The target is a DUF493 domain-containing protein from unclassified Candidatus Margulisiibacteriota.

Target sequence: MNNEWINLKPNNMDIFIDSKVQYPVTFELKVIIEAIKPEQENLGLLVEIFDGLRVSYSKVSTNASKTGKYVSFSVKVTIVSKEIFDRLYEEIGKIPHVKAAI

Starting minibinder: SSSFKIAMLEFLEELIEFLKENGYSDLLIFIVVYFFIFVAQKGDDDNDDYDDDLLEHIYETIIEELRKQ

Here is the predicted structure of the unmutated complex.
Amino acid sequence: MNNEWINLKPNNMDIFIDSKVQYPVTFELKVIIEAIKPEQENLGLLVEIFDGLRVSYSKVSTNASKTGKYVSFSVKVTIVSKEIFDRLYEEIGKIPHVKAAI
Amino acid sequence: SSSFKIAMLEFLEELIEFLKENGYSDLLIFIVVYFFIFVAQKGDDDNDDYDDDLLEHIYETIIEELRKQ
């Protein structure tokens, strides 16, 4: 009874998604961060991650939430492998006050 | 907590089917799924971070990206 739904969780979605993505891939990455630190500091953290992983990036823009409590950073990125894709999202998750990466 | 996870998985499956039926690319579907998992992992630590402003901003951000397809 306990954890039976976990054992029945289909792994097919992960396998399906991985097999469908052809690298290199270019898309507009969106990172939503709580507006506690200056916008330029949060952007610097993102750029530091891109540089460390050798992720090509351009076309940086920002949008504030309705109340201004959150800011989304939109960055056009090119990712050359699944390993880099996974590491990119892992490193973004370490940014203080990050809420989402789309 | 287990009912929350079941509800999120059911919503995610419906969202994936909707995206596939409307011809959205596999890359966009992958990004949405990865985001959903990312949000679910954050929610386990502290659920005070899911105010209405954040959820609306996330929703609008996803919808804007879908409209570009």
């Amino acid at each position: 009874m306990n954890n039976e739904w976990i054992n029945l969780k289909p792994n097919n979605m992960d396998i399906f998604i991985d097999s469908k993505v052809q690298y290199p891939v270019t898309f507009e990455l969106k990172v939503i961060i709580e507006a506690i630190k200056p916008e330029q500091e949060n952007l610097g953290l993102l750029v530091e991650i891109f540089d460390g992983l050798r992720v090509s990036y351009s076309k940086v823009s920002t949008n504030a939430s309705k109340t201004g409590k959150y800011v989304s950073f939109s960055v056009k990125v090119t990712i050359v492998s699944k390993e880099i894709f996974d590491r990119l999202y892992e490193e973004i998750g370490k940014i203080p006050h990050v809420k989402a990466a789309i | 907590s287990s009912s929350f996870k079941i509800a999120m998985l059911e919503f995610l499956e419906e969202l994936i089917e909707f995206l596939k039926e409307n011809g959205y690319s596999d890359l966009l579907i992958f990004i949405v799924v990865y985001f959903f998992i990312f949000v679910a992992q954050k929610g386990d630590d502290d659920n005070d971070d899911y105010d209405d402003d954040l959820l609306e901003h996330i929703y609008e951000t996803i919808i804007e990206e879908l409209r570009k397809q």

All structures and binding outcomes here come from computational prediction, and none has been measured in an experiment.

## Candidate 1: K20E and E64Q

K20E and E64Q together leave predicted binding about the same. In the binder's first helix, K20 rests against target F16, while E64 in the third helix only grazes target N63. Neither replacement keeps a lasting contact, which suggests that the original ones contribute little. The starting design remains the template.

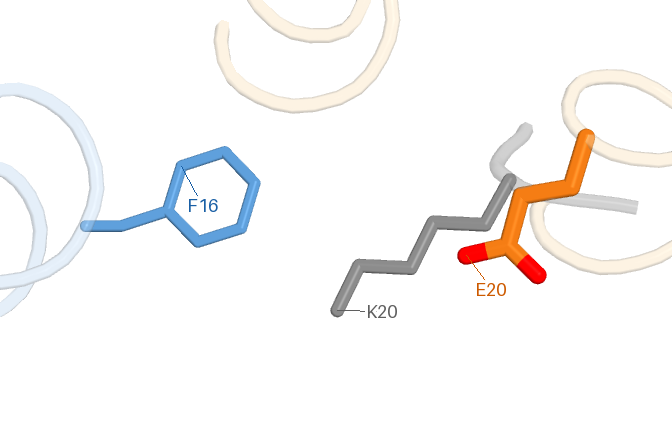
K20E near target F16, with the old side chain in gray, the new one in orange and target residues in blue. In every panel, a dashed line is a polar contact in that particular model; some don't hold up in repeat predictions, and the text doesn't count them.

## Candidate 2: D26E and L27F

With D26E and L27F in the second helix, predicted binding hardly moves. The longer E26 adds a salt bridge to target K20, which D26 already touches. L27 lies against target V25 and F27, and the larger phenylalanine also reaches V21 and F85. These extra contacts bring no clear gain, and neither mutation is kept.

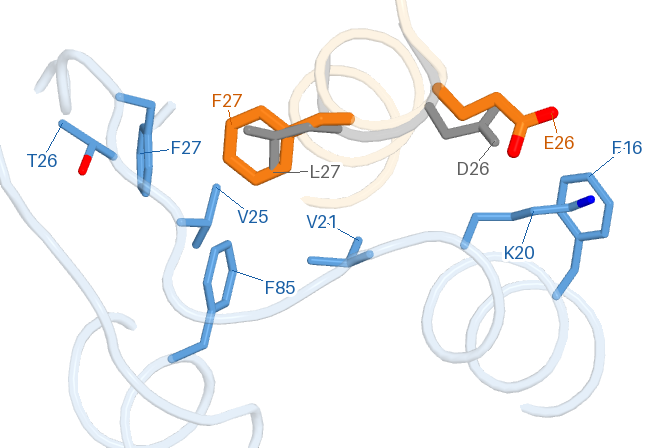
L27F and D26E among target K20, V21, V25, F27 and F85.

## Candidate 3: I31K and D53E

I31K and D53E are predicted to strengthen binding. In the second helix, I31 touches target F27 and I102. Lysine keeps the F27 contact, presumably through its hydrocarbon stem, and adds a hydrogen bond to the target's E28 backbone.

In the third helix, E53 preserves the hydrogen bonds that D53 makes to target S65 and T67 and to the backbone of K66 and T67, while fitting more closely against S65. Either mutation could explain the gain, and both enter the template.

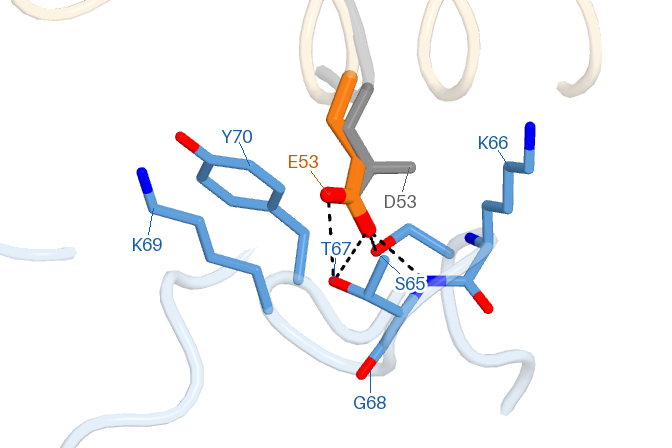
D53E beside the target loop from S65 to K69 and the adjoining Y70.

## Candidate 4: S2N and D44W

Predicted binding is essentially unchanged by S2N and D44W. Near the binder's N-terminus, S2N gives up a hydrogen bond to target N2. Loop residue D44 has no regular partner, and even a bulky tryptophan only brushes target L8. Both positions look peripheral, and the template stays.

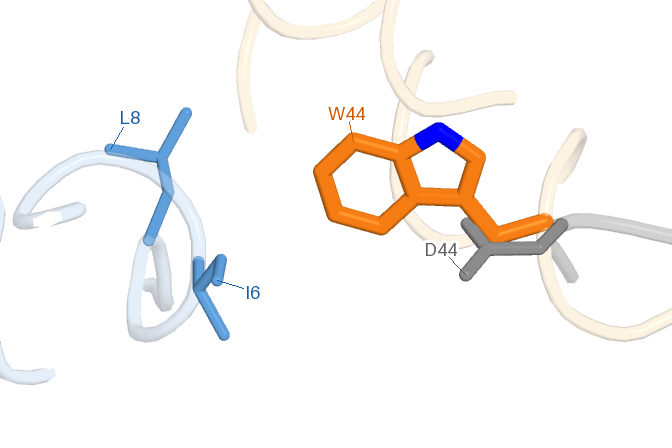
D44W near target I6 and L8.

## Candidate 5: F35L and D51L

Combining F35L with D51L makes little difference to predicted binding. In the second helix, leucine covers target A100 and I102 as F35 does, so an aromatic ring seems optional there.

Loop residue D51 forms a salt bridge with target K69 and a hydrogen bond with Y70, and L51 loses both. The binder's neighboring Y50 now settles against those same residues, which may compensate. The mutations are not carried forward.

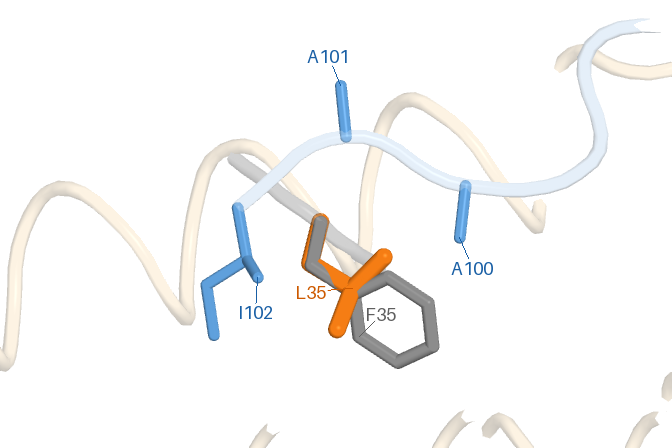
F35L against target A100, A101 and I102.

## Candidate 6: I6L and Y34A

The pair I6L and Y34A strengthens predicted binding. I6, in the first helix, only skims target E4, and L6 has no consistent partner. In the second helix, Y34 lies against target P10, F85, D86 and Y89 and hydrogen-bonds to D86, whereas A34 just brushes L8 and M13.

The binder shifts, and its D26 gains a hydrogen bond to target S19. Removing a bulky ring may let the helix settle better, though the contacts alone don't explain the gain. This becomes the template.

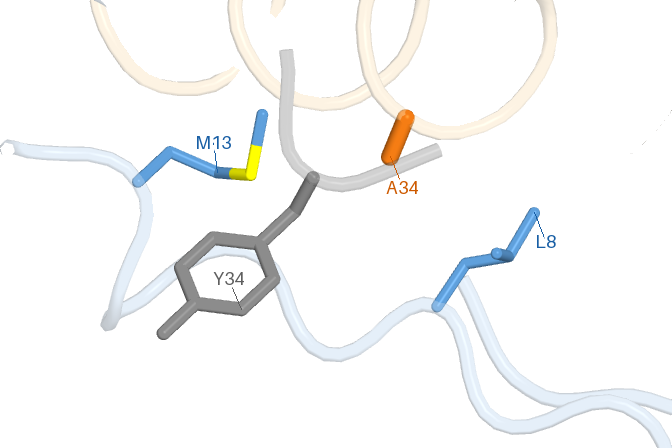
Y34A near target L8 and M13, with the old binder overlaid on the new pose.

## Candidate 7: D26T and E65D

D26T with E65D has no clear effect on predicted binding. Threonine drops the hydrogen bond to target S19. In the third helix, E65 touches target K30 and sits near the like-charged E28. D65 stays near E28 and forms a salt bridge with K30, but the binder's K68 loses its bridge to E28. The changes may roughly cancel, and the template holds.

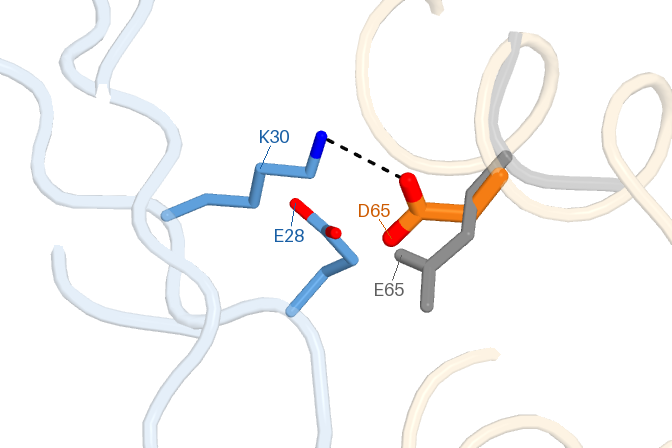
D65 replacing E65 beside target E28 and K30.

## Candidate 8: D49A and I58R

D49A and I58R are predicted to weaken binding sharply, and the binder can no longer be placed reliably. Loop residue D49 sits near target E4, a like charge that should be cheap to lose. I58, in the third helix, nestles against target I32 and A100. Forcing a long, charged arginine into that nonpolar patch is the likelier problem, though it is not tested alone. Both mutations are dropped.

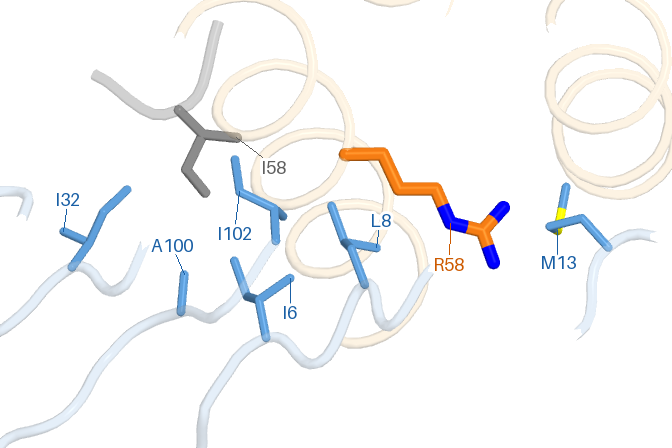
I58R near target I32, A100 and I102, with the variant overlaid on the earlier design's pose.

## Candidate 9: D51W and H57A

Predicted binding weakens with D51W and H57A. Tryptophan loses the loop's links to target K69 and Y70. In the third helix, H57 fits among target I32, N63, A64, S65 and S72, hydrogen-bonding to S72 and the N63 backbone. The binder adopts a different pose, in which A57 touches only target K30.

Since D51L was tolerated, losing the histidine's shape and hydrogen bonds is a plausible cause, though tryptophan's bulk could also matter. The template is retained.

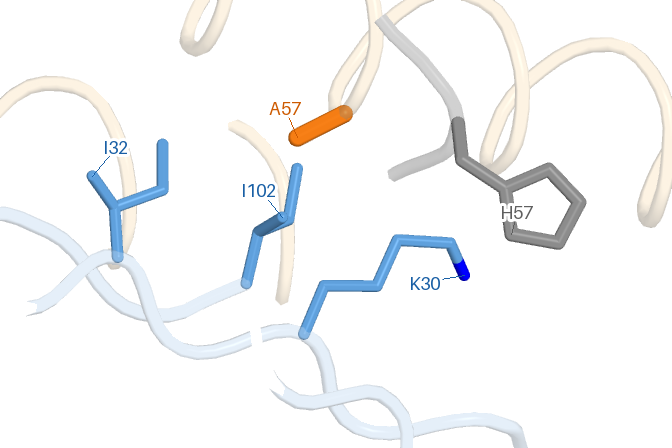
H57A with target K30, I32 and I102, the old binder overlaid on the new pose.

## Candidate 10: E53Q and E65R

E53Q plus E65R causes a large drop in predicted binding, leaving no dependable model of the complex. Glutamine resembles E53 in size but lacks the charge that suits the hydrogen-bond donors of the target's S65–T67 loop. Arginine at 65 could pair with target E28, but would also bring positive charge near K30. Either change may be responsible, and neither is adopted.

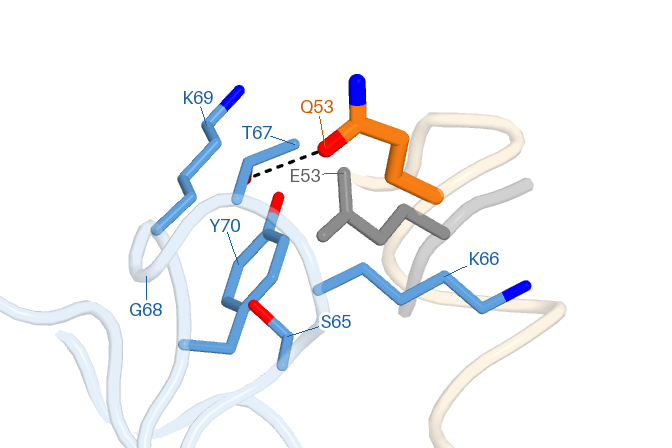
E53Q beside target S65, K66, T67 and Y70.

## Candidate 11: D26H and D51K

D26H and D51K leave predicted binding much weaker. The binder takes a different pose, with H26 lying against target I17, K20 and V21 instead of bonding to S19. K51 loses the aspartate's contacts with target K69 and Y70. A positive charge would be expected to repel K69, which could make it more disruptive than the earlier leucine. The template stays.

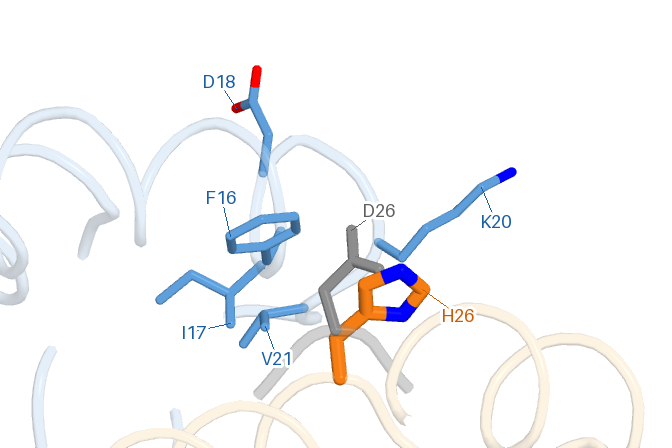
D26H near target I17, K20 and V21, with the old binder overlaid on the new pose.

## Candidate 12: L55N and E65L

With L55N and E65L, both in the third helix, predicted binding falls steeply and the binder's placement becomes uncertain. L55 hardly reaches target I6, so its contacts explain little, though asparagine generally favors helices less than leucine does. L65 removes the acid beside target K30. So far aspartate is the only replacement tolerated at 65, hinting that the charge matters. Both mutations are set aside.

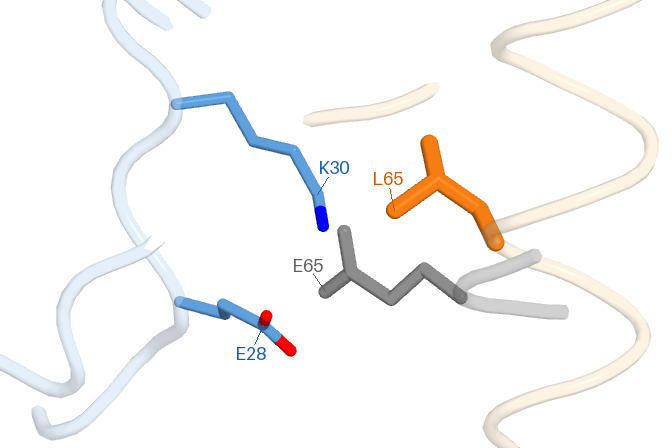
E65L beside target E28 and K30, with the variant overlaid on the earlier design's pose.

## Candidate 13: K20R and E53I

K20R and E53I greatly weaken predicted binding, and no trustworthy pose emerges. The binder's K20 has no persistent partner in this template, and arginine preserves its charge. Suspicion falls on isoleucine, whose side chain cannot accept hydrogen bonds from the target's S65–T67 loop. As with E53Q, losing this acid accompanies a large drop. The template is unchanged.

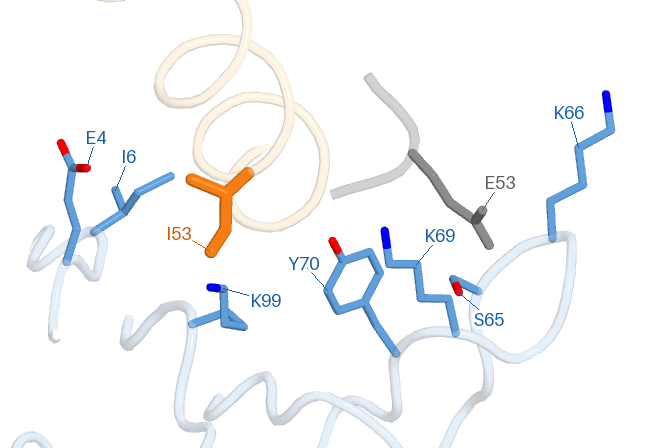
E53I near target S65, K66, K69 and Y70, with the variant overlaid on the earlier design's pose.

## Candidate 14: V33K and T61N

Together, V33K and T61N are predicted to strengthen binding. In the second helix, V33 touches target M13, while the longer K33 lies along I15 and F16. In the third, N61 keeps the threonine's contact with target K30 and adds I32.

The binder shifts, bringing its F30 against target F16 and F85 and breaking the bond between its D26 and target S19. The gain may reflect this overall fit more than either side chain. Both mutations join the template.

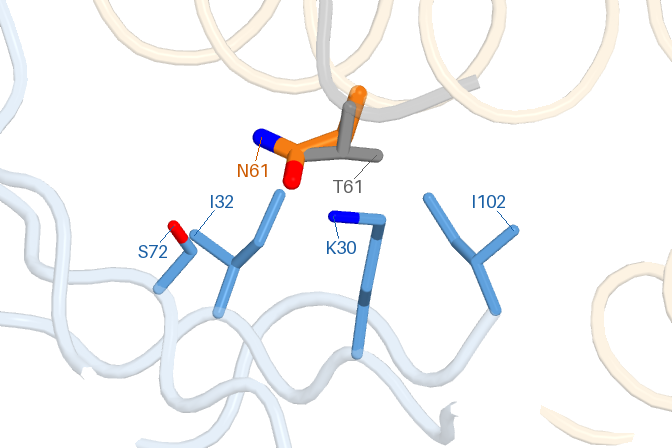
T61N among target K30, I32, S72 and I102.

## Candidate 15: A34S and L54Q

A34S with L54Q weakens predicted binding substantially. A34 now tucks against the target's aromatic F16, F85 and Y89, while L54 in the third helix rests on target Y70 and K99. The variant sits differently, with S34 meeting target I102 and Q54 only grazing K66. Both mutations put polar groups where nonpolar side chains fit, probably at a cost, and neither is kept.

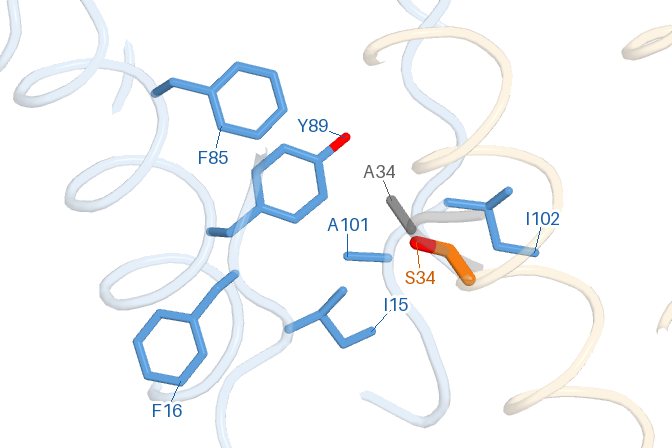
A34S with target F16, F85, Y89 and I102.

## Candidate 16: L9Y and F30Y

L9Y and F30Y are predicted to weaken binding. In the first helix, L9Y loses a contact with target W5. In the second, F30 sits among target F16, S19, V21 and F85, but Y30 lies against P10 and I17 in a shifted pose, and the binder's A34 loses target Y89. The enlarged ring may not fit the original site. The template stands.

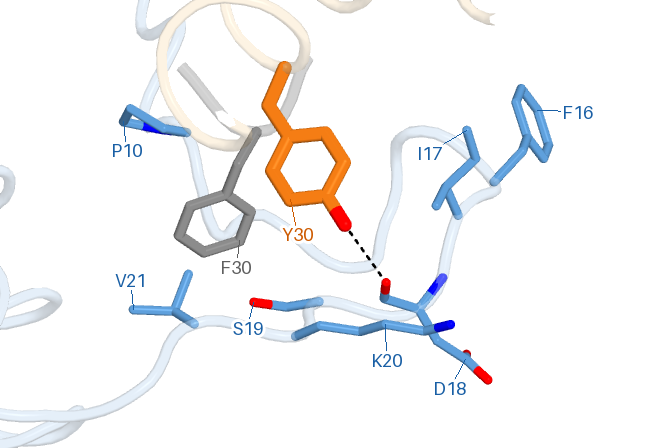
F30Y near target P10, F16, I17, S19 and V21.

## Candidate 17: F30E and F36Y

F30E and F36Y improve predicted binding. E30 keeps the contacts with target V21 and F85 and adds a hydrogen bond to S19 and a salt bridge to K82, despite the like-charged D86 nearby. Unlike tyrosine, a slim, flexible glutamate seems able to serve both the nonpolar and polar parts of this site.

Farther along the helix, F36 has no stable partner, whereas Y36 reaches target F16. The two mutations cannot be credited separately, and both enter the template.

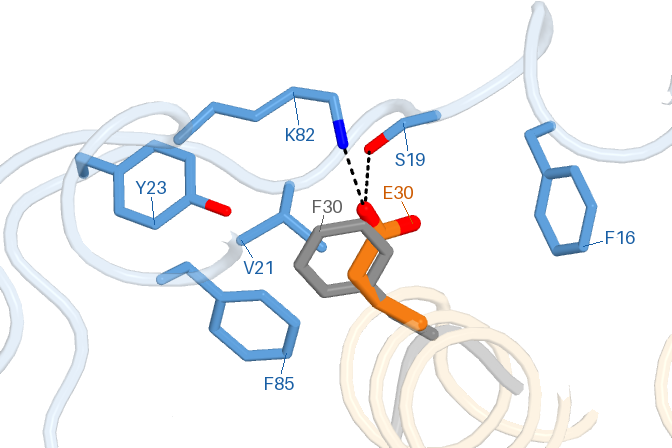
F30E among target S19, V21, K82 and F85.

## Candidate 18: D26N and D51T

Predicted binding is far weaker with D26N and D51T. N26 leaves target K20 and only brushes D18, while T51 loses the links to target K69 and Y70. The binder shifts, breaking the salt bridge between its E30 and target K82. Losing both acids may loosen the fit, though each was replaced without penalty in earlier templates. Neither mutation is kept.

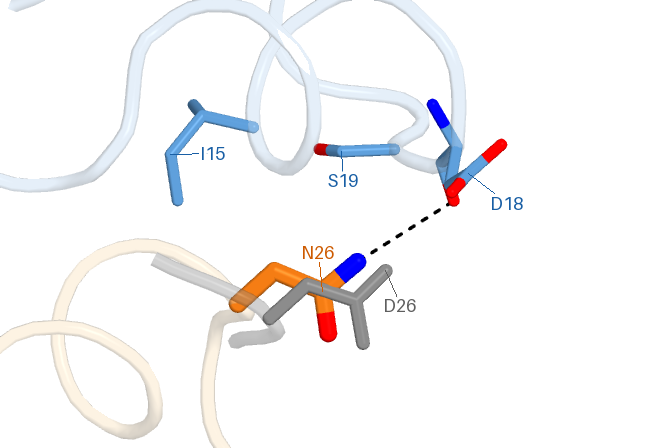
D26N near target I15, D18 and S19, with the old binder overlaid on the new pose.

## What the target wants

Candidate 17 is the best design overall, with a confidently modelled interface and far stronger predicted binding than the start. It carries I6L, F30E, I31K, V33K, Y34A, F36Y, D53E and T61N.

Final sequence: SSSFKLAMLEFLEELIEFLKENGYSDLLIEKVKAFYIFVAQKGDDDNDDYDDELLEHIYENIIEELRKQ

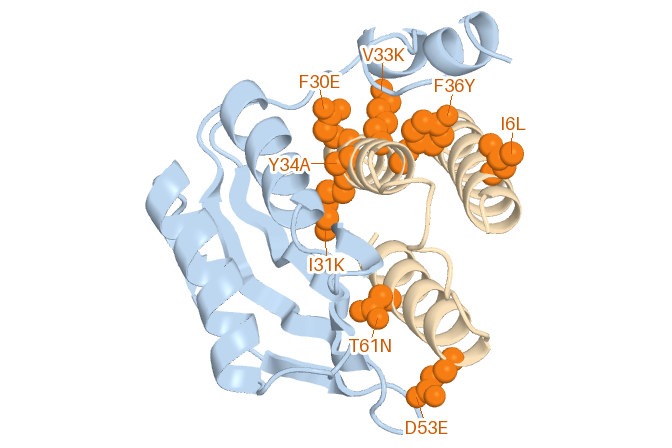
The final complex, with the target in pale blue, the binder in pale orange and side chains that differ from the start as orange spheres.

The binder's second and third helices and the loop between them carry the interface. Because the mutations come in pairs, preferences at single positions are inferences.

Along the second helix, the predictions favor a small, nonpolar residue at 34, against target F85 and Y89, and hydrophobic side chains at 27, 35 and 38 for the target's strands around F27 and A100. Long, charged side chains suit 30, 31 and 33, where they combine surface contact with polar bonds. The binder's Y36 and I37 help cover target F16.

Along the third helix, they favor an acid at 53 for the target's S65–T67 loop, histidine at 57 for target N63 and S72, and hydrophobic residues at 54 and 58. Asparagine at 61 and an acid at 65 suit the area around target K30. In the binder's loop, aspartate at 51 is the safest partner for target K69 and Y70, although leucine is tolerated in one candidate.

The predictions argue against removing the acids at 53 and 65, trimming H57, placing tyrosine at 30 or positive charge at 51, and putting polar or charged side chains at 34, 54 and 58.